A lysine projects from a helix of Soj, a bacterial sporulation initiation inhibitor protein, placing a positive charge directly beside a valine and close to a patch of other nonpolar side chains. This surface was the target for a nanobody of 119 residues. All structures and binding effects described here were computed, and none was measured.

Target sequence: MINRKTIAIANQKGGVGKTNITFNLSGALAERKKRILLIDLDQQGNLSSALLNNIYNLDTTIVDILLDDATPVTQVIQKTSFPNIDIIPSNIDLSRIDIHLAAEPDAQYFLVDKLKEIRDSYHYIFIDCPPSLGLATRIGLVAADEVIIPLECHEWAVKGTAYLRGAIAKIRKRANPKLKIMGYLINRFDGRRKLEEIYRDTILESFKGKVFKVHLKNSVKYAETATFKMPITSYLPSSEQAEEYRKLAREILGYG

Starting nanobody: QVQLVESGGGLVQAGGSLRLSCAASGSISSINIMGWYRQAPGKQRELVAAISNKGKAGYADSVKGRFTISRDNAKNTVYLQMNSLKPGDTAVYYCNLDLFEAEDFVEYWGQGTQVTVSS

The two are predicted to dock like this:
């Protein structure tokens, strides 16, 4: 089985840890010598800020390849200080796509078309989608082979998955028939709270086979990774948190 | 299609008790969560208690020890026993049913029943 995949990390709800998951998972895969490209599709640029300095003065960003067909994707790829991790960064300029591409019927294909130029250069391409179901998320989902859906085990997070599932179904019907949900990733789990146990158990029973075995626990150490700009496997390599991400990486690689 | 019919609301003095019930009509899947939410004027709807089809119950911190959720699966009915009521419990109480079918999710809501706790 070829292990070259483009994976979107998506949920329409903000604050579910998409960027932190993208950042730390890339570190765990790079630790295993996988070449990783990260694509930041959020105008807030949080992923880009975790990996680069001063995202407000970037010469090139994702916007340049979305708004100009002539710009090669290689011009917007930047190396990071972490071996095997490159990034296509974003900042507030990404907000322009909603206006500039409003009348473009094929806008949803612009990223996937650019990625064809470099598809064999990376083992994994991760697309960090914004917390919305707008054009940027659609662009990311059309470019992806599979989607990881971060999910907190509480009532409003579970209720909110229907909107994302509906968006995925519409994209699969027409724009990207190969798109699959790789899995639901339980994040910020607190096993001491009975309400969280109820939702986790129901998710596991109902979504059987589509939930990652590792459940990421709530920890301030994950917030520290963003502050210190270091993936958890580099920041605290012997920690329980680093091992959680190594387990997640093994699941994605097919080792179980 | 599922319909939820609530009953048991009303006016009660502080320290008193009420029992809410909610019957679900129609066919429901075996994997589900029934619950009670409440909404006071000018506030967001909040979860009060939830109970799975297997009987595991959970509560918001504000009602722990005072409220008890239970269900009768044969009748597709959920109950909320509310004891030691406080004026801050005054709200419209909504029954909720979350159905989980084949990786799909469907939610149903009742019309709500007013609970008023006088001081």
């Amino acid at each position: 089985m070829i292990n070259r995949k483009t994976i979107a990390i998506a949920n329409q709800k903000g604050g579910v840890g998409k960027t932190n998951i993208t950042f730390n998972l890339s570190g765990a895969l790079a630790e295993r010598k996988k070449r990783i490209l990260l694509i930041d599709l959020d105008q807030q640029g949080n992923l880009s800020s975790a990996l680069l300095n001063n995202i407000y003065n970037l010469d090139t960003t994702i916007v340049d390849i979305l708004l100009d067909d002539a710009t090669p994707v290689t011009q917007v790829i930047q190396k990071t200080s972490f071996p095997n991790i490159d990034i296509i960064p974003s900042n507030i300029d990404l907000s322009r796509i909603d206006i500039h591409l409003a009348a473009e019927p094929d806008a949803q294909y612009f990223l996937v078309d650019k990625l064809k130029e470099i598809r064999d250069s990376y083992h994994y391409i991760f697309i960090d989608c914004p917390p919305s179901l707008g054009l940027a998320t659609r662009i990311g989902l059309v470019a992806a082979d599979e989607v990881i859906i971060p999910l907190e085990c509480h009532e409003w997070a579970v209720k909110g998955t229907a909107y994302l599932r509906g968006a995925i179904a519409k994209i699969r019907k027409r724009a990207n028939p190969k798109l699959k949900i790789m899995g639901y990733l339980i994040n910020r789990f607190d096993g001491r709270r009975k309400l969280e146990e109820i939702y986790r158990d129901t998710i596991l029973e109902s979504f059987k086979g589509k939930v990652f075995k590792v459940h990421l626990k709530n920890s301030v150490k994950y917030a520290e990774t963003a502050t210190f700009k270091m993936p958890i496997t580099s920041y605290l390599p012997s920690s329980e948190q680093a091992e959680e991400y190594r387990k997640l990486a093994r699941e994605i690689l097919g080792y179980g | 299609q599922v319909q939820l019919v609530e009953s048991g609301g009303g006016l009660v003095q502080a320290g008193g008790s009420l029992r809410l019930s909610c019957a679900a009509s129609g066919s429901i899947s075996s994997i589900n969560i029934m619950g009670w939410y409440r909404q006071a004027p000018g506030k967001q709807r909040e979860l009060v208690a939830a109970i799975s089809n297997k009987g595991k119950a959970g509560y918001a911190d504000s009602v722990k020890g005072r409220f008890t959720i239970s269900r009768d699966n044969a009748k597709n009915t959920v109950y909320l026993q509310m004891n030691s009521l406080k004026p801050g419990d005054t709200a419209v109480y909504y029954c909720n049913l979350d159905l989980f079918e084949a990786e799909d999710f469907v939610e149903y809501w009742g019309q709500g029943t007013q609970v008023t706790v006088s001081s």

In the starting model that lysine, Soj Lys159, formed salt bridges with Asp98 and Glu107 in the binder's CDR3 loop. Ile33 of CDR1 lay against Soj Ile198, Tyr199 and Thr202, while Lys54 and Lys56 of CDR2 paired with acidic residues along the same target helix. Each mutant was compared with the reference, the best design up to that point, which at first was the starting nanobody.

Changing Ala102 to Gly in CDR3 stabilized the predicted complex. Alanine had made no steady contact, whereas glycine formed a backbone hydrogen bond to Soj Ser206. The neighbouring binder residue, Glu103, gained contacts with Soj Arg165 and Tyr184, although binder Tyr37 and Asn96 lost theirs with Soj Trp156 and Lys159, respectively. Glycine allows backbone angles that other residues resist, which probably let the loop settle differently. This mutant became the reference.

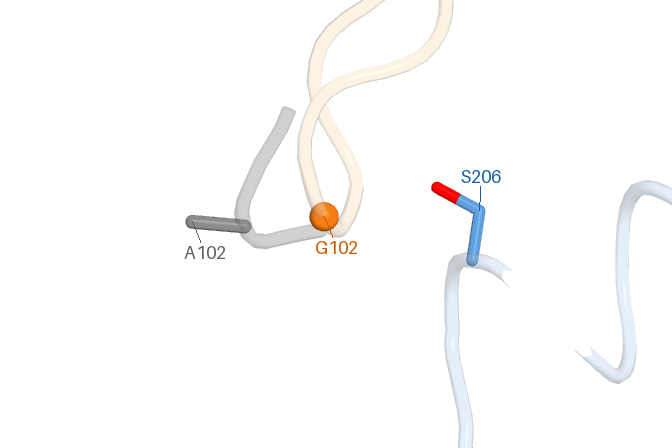
Ala102 to Gly beside Soj Ser206, with the old residue in gray, the new in orange and the target in blue. Only one of the repeated predictions is pictured each time, with dashes for its possible hydrogen bonds; only those that persist from model to model count as bonds in the text.

The sequence containing Phe105 to Val, also in CDR3, was predicted to bind more tightly. In the reference the ring had rested on Soj Lys159, and valine lay against Soj Val158 instead. A compact, branched hydrocarbon may have fitted this small nonpolar surface more comfortably. The change was carried forward with Gly102.

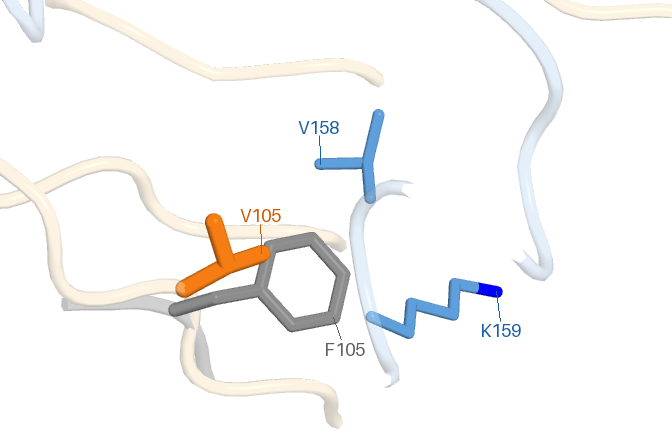
Phe105 to Val, with Soj Val158 and Lys159.

When Val105 to Arg was introduced, the computed verdict was impaired binding. Arginine still touched Soj Val158, and also reached Soj Lys159 and hydrogen bonded to the backbone of Soj Glu155. However, the salt bridge from binder Asp98 to Lys159 disappeared. A positive charge placed beside the lysine plausibly cost more than the added contacts repaid, and valine stayed.

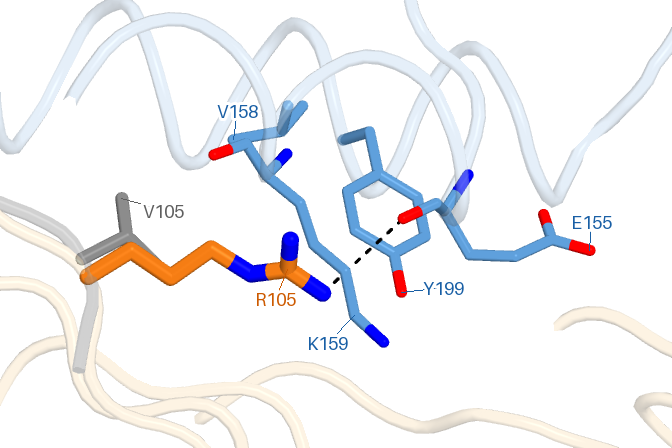
Val105 to Arg, with Soj Glu155, Val158, Lys159 and Tyr199.

It seemed that Glu101 to Asp left predicted affinity about where it was. Both versions of this CDR3 residue only grazed Soj Ser206, so shortening the acid had little interface to disturb. The reference kept glutamate.

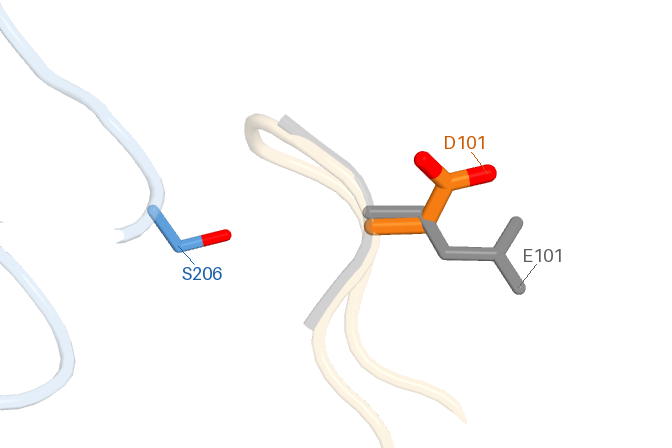
Glu101 to Asp, near Soj Ser206.

The paired changes Ile33 to Met in CDR1 and Gly102 to Ser in CDR3 severely compromised predicted affinity. Methionine retained Soj Ile198 and Tyr199 as partners but lost Thr202, and serine lacked glycine's backbone bond to Soj Ser206. The nanobody shifted, losing the salt bridge from its Asp98 to Soj Lys159 and the packing of its Glu103 against Soj Arg165. Like alanine before it, serine may have restricted the loop, but the effects of the two changes could not be separated. Neither was kept.

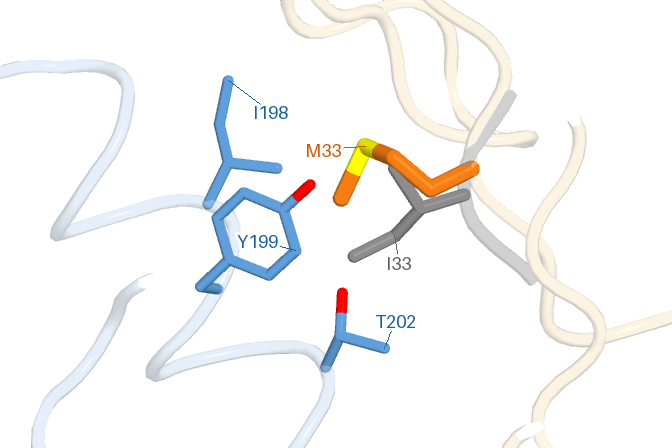
Ile33 to Met, with Soj Ile198, Tyr199 and Thr202.

Consider Phe100 to Val in CDR3, which worsened modelled binding. The ring had spanned Soj Val158, Thr202 and Ser206, whereas valine only skimmed Thr202, Glu205 and Ser206. Binder Ile31, Ile33 and Lys54 also lost contacts along that helix, and new salt bridges to Soj Arg193 and Arg165 did not compensate. The substitution that had helped at position 105 apparently left too short a side chain here, and phenylalanine remained.

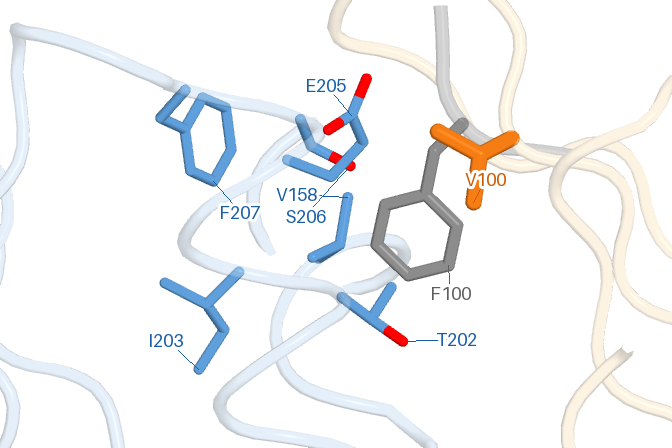
Phe100 to Val, with Soj Val158, Thr202, Glu205, Ser206 and their neighbours.

Together, Asp98 to Phe and Val105 to Glu in CDR3 greatly destabilized the predicted complex. Phenylalanine leaned on Soj Glu155 but could not replace the salt bridge to Soj Lys159. Glutamate kept contact with Soj Val158 and touched Lys159, hydrogen bonding to its backbone without pairing with its charge. Either the lost ion pair or an acid on a nonpolar surface could have contributed. Both changes were discarded.

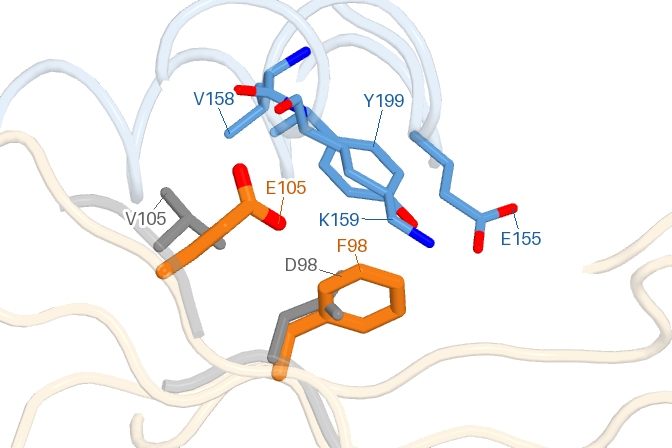
Asp98 to Phe and Val105 to Glu, with Soj Glu155, Val158, Lys159 and Tyr199.

The sequence containing Ser52 to Val in CDR2 was predicted to bind far more loosely. Serine had lain just within reach of Soj Ile198 and Thr202. The mutant could not be placed reliably on the target, so no new contacts explained the result, although a branched side chain may have lacked room. Serine was retained.

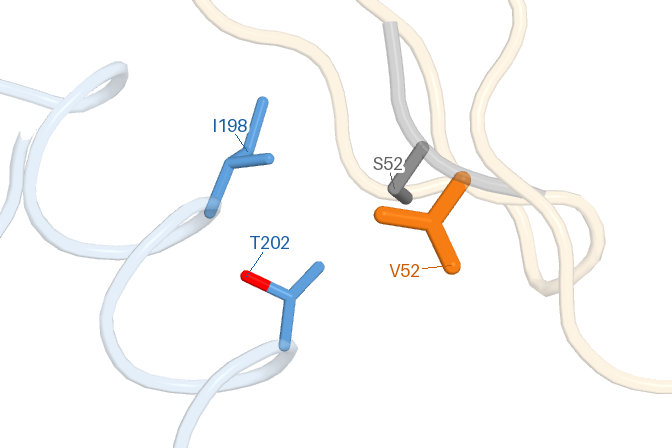
Ser52 to Val, with Soj Ile198 and Thr202.

With Ile31 to Val in CDR1, the verdict for predicted binding was essentially no change. Isoleucine had touched Soj Glu205 and Ser206, and valine, one carbon smaller, touched only Glu205. The contact with Ser206 therefore appeared dispensable. The reference stayed as it was.

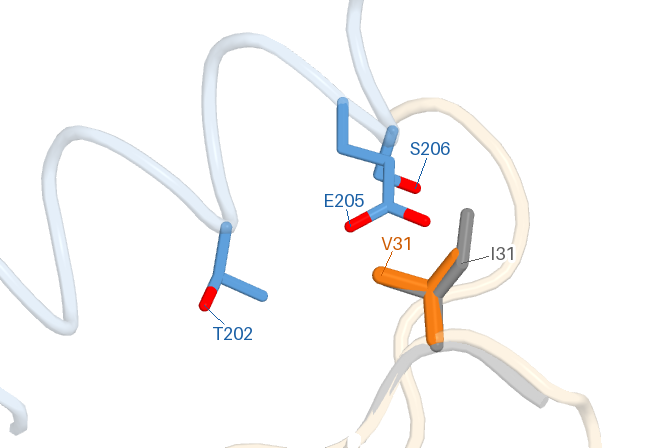
Ile31 to Val, with Soj Thr202, Glu205 and Ser206.

Ser52 to Phe, in CDR2, left the expected affinity much lower. Where serine had made only glancing contact, the ring pressed against Soj Thr202, and the nanobody moved. Binder Ile31 parted from Soj Glu205, while binder Glu103 lost its packing against Soj Arg165 and its hydrogen bond to Soj Tyr184. Taken with the valine mutant, this suggested that position 52 had little space for anything larger than serine, which again stayed.

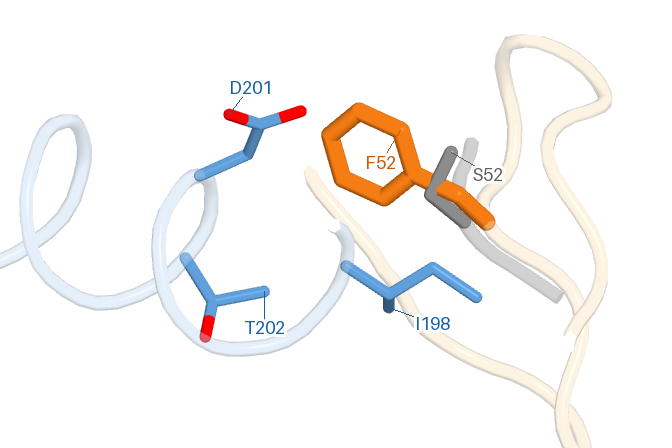
Ser52 to Phe, with Soj Ile198, Asp201 and Thr202.

The Glu101 to Gln change in CDR3 spared predicted affinity, leaving it about level with the reference. The amide, like the acid, scarcely met Soj Ser206. Neither shortening this side chain nor removing its charge had mattered much, as would suit a residue at the edge of the interface. The change was not adopted.

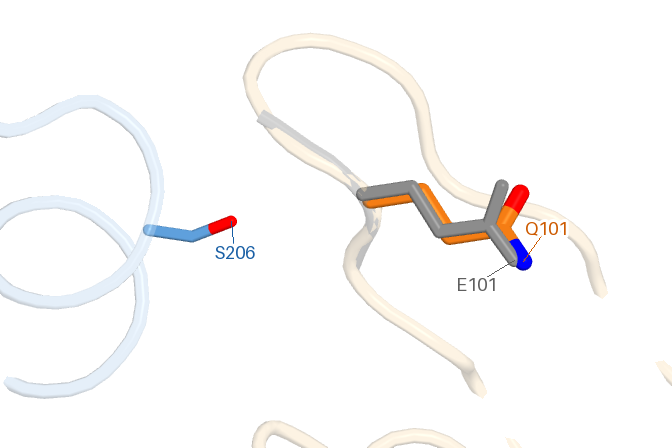
Glu101 to Gln, near Soj Ser206.

Consider next Ile31 to Leu in CDR1 with Phe100 to Tyr in CDR3, a pair that improved modelled binding. Leucine stayed against Soj Glu205 and tyrosine against Soj Val158 and Thr202, though both gave up Ser206. Binder Glu103 exchanged packing against Soj Arg165 for a salt bridge, and framework Asp61 paired with Soj Arg193. Against this, binder Lys64 came near the like charge of Arg193, and binder Lys54 and Lys56 lost their bridges to Soj Glu205 and Glu197, respectively. The gain may have come from rearranged ion pairs around a preserved aromatic contact, but neither change could be credited alone. The double mutant became the reference.

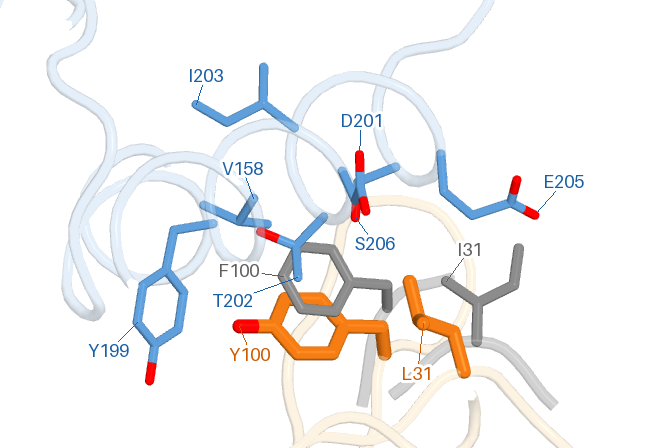
Ile31 to Leu and Phe100 to Tyr, with Soj Val158, Thr202, Glu205, Ser206 and their neighbours.

Combining Ile33 to Leu in CDR1 with Ala50 to Phe in CDR2 strongly destabilized the computed complex. Isoleucine had covered Soj Ile198, Tyr199 and Thr202, and alanine had lightly brushed Soj Leu195, Ile198 and Tyr199. No dependable arrangement emerged for the mutant. The ring may have been too large despite its nonpolar surroundings, or leucine's different branching may have spoiled the fit. Neither change was kept.

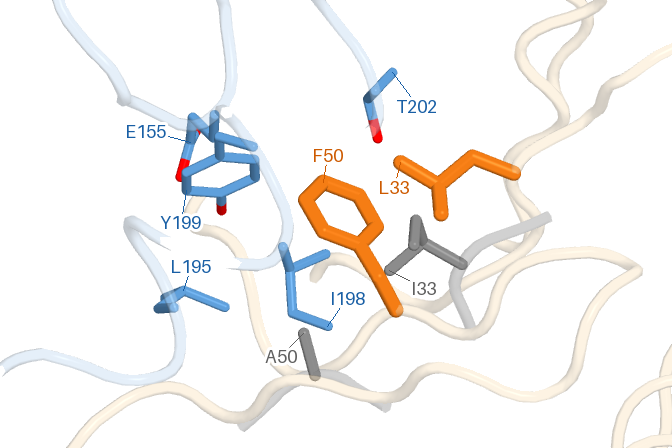
Ile33 to Leu and Ala50 to Phe, with Soj Glu155, Leu195, Ile198, Tyr199 and Thr202.

The sequence containing Tyr100 to Ser and Val105 to Glu, both in CDR3, was expected to bind much more loosely. In the reference, tyrosine had lain on Soj Val158 and Thr202, and valine on Soj Val158 and Lys159. The mutant's position on the target was uncertain, but making both residues strongly polar probably removed the nonpolar cover from Val158. The reference stood.

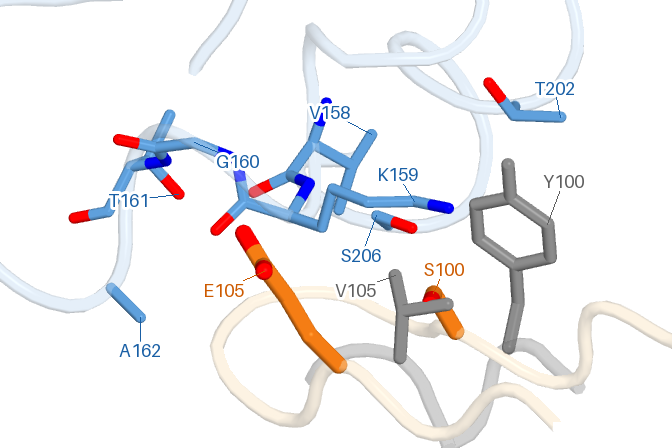
Tyr100 to Ser and Val105 to Glu, laid onto the reference pose, with Soj Val158, Lys159, Thr202 and nearby residues.

When Asp98 to Tyr was introduced in CDR3, the prediction was impaired binding. Tyrosine, like phenylalanine earlier, rested on Soj Glu155 and forfeited the salt bridge to Soj Lys159. Binder Lys54 and Lys56 recovered their lost bridges, but framework Leu47 and Asp61 separated from Soj Glu155 and Arg193, respectively. This single change supported the inference that charge pairing served position 98 better than aromatic bulk, and aspartate remained.

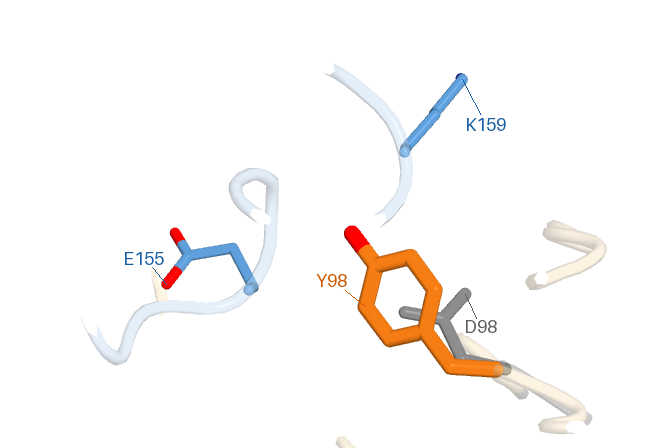
Asp98 to Tyr, with Soj Glu155 and Lys159.

It emerged that Leu31 to Ser in CDR1 left predicted affinity far lower. Serine made a hydrogen bond to Soj Glu205 in place of leucine's packing. Glutamate has a hydrocarbon stem beneath its charge, and covering it with isoleucine, valine or leucine may have been worth more than a hydrogen bond in competition with water. This local exchange did not fully explain so large a loss. Leucine was retained.

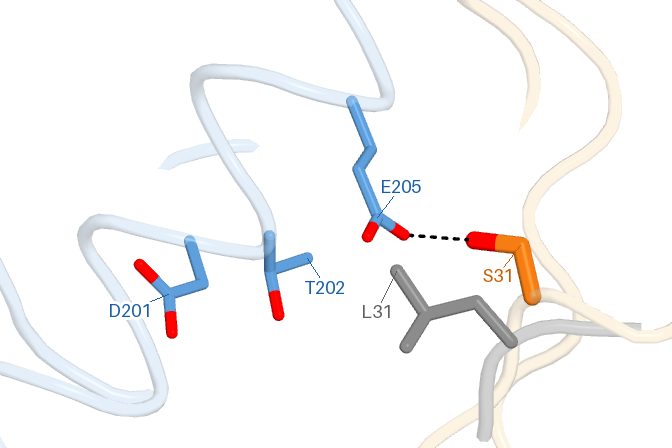
Leu31 to Ser, with Soj Asp201, Thr202 and Glu205.

The best design overall thus carried Ile31 to Leu, Phe100 to Tyr, Ala102 to Gly and Phe105 to Val. It was predicted to bind far better than the starting nanobody, with a confidently modelled interface.

Final nanobody: QVQLVESGGGLVQAGGSLRLSCAASGSISSLNIMGWYRQAPGKQRELVAAISNKGKAGYADSVKGRFTISRDNAKNTVYLQMNSLKPGDTAVYYCNLDLYEGEDVVEYWGQGTQVTVSS

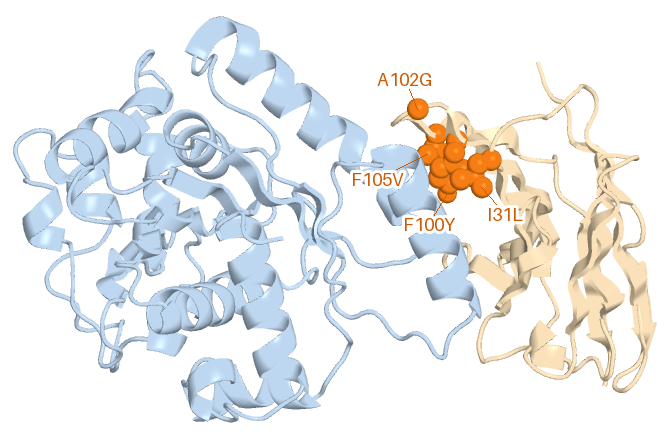
The final complex, with Soj in pale blue, the nanobody in pale orange and the changed side chains as orange spheres.

The predictions favored a binder that answered Soj Lys159 with acids and covered the adjacent Val158 with nonpolar surface. In CDR3 this meant aspartate at 98, an aromatic ring at 100 and a compact hydrophobic residue at 105, with glycine at 102 bringing the backbone to Soj Ser206. Position 101 tolerated both conservative changes tried. Binder Glu103, Asp104 and Glu107 supplied further salt bridges among Soj Arg165, Lys210 and Lys159, although these positions were never varied.

Along the Soj helix from Ile198 to Glu205, the predictions favored an aliphatic side chain at binder position 31 and a small one at 52. Isoleucine at 33 and alanine at 50 were best left in place, on the weaker evidence of paired changes. The things to avoid were bulk at 52, an aromatic ring in place of the acid at 98, a short side chain at 100, serine at 31, and a positive charge, or possibly any charge, at 105.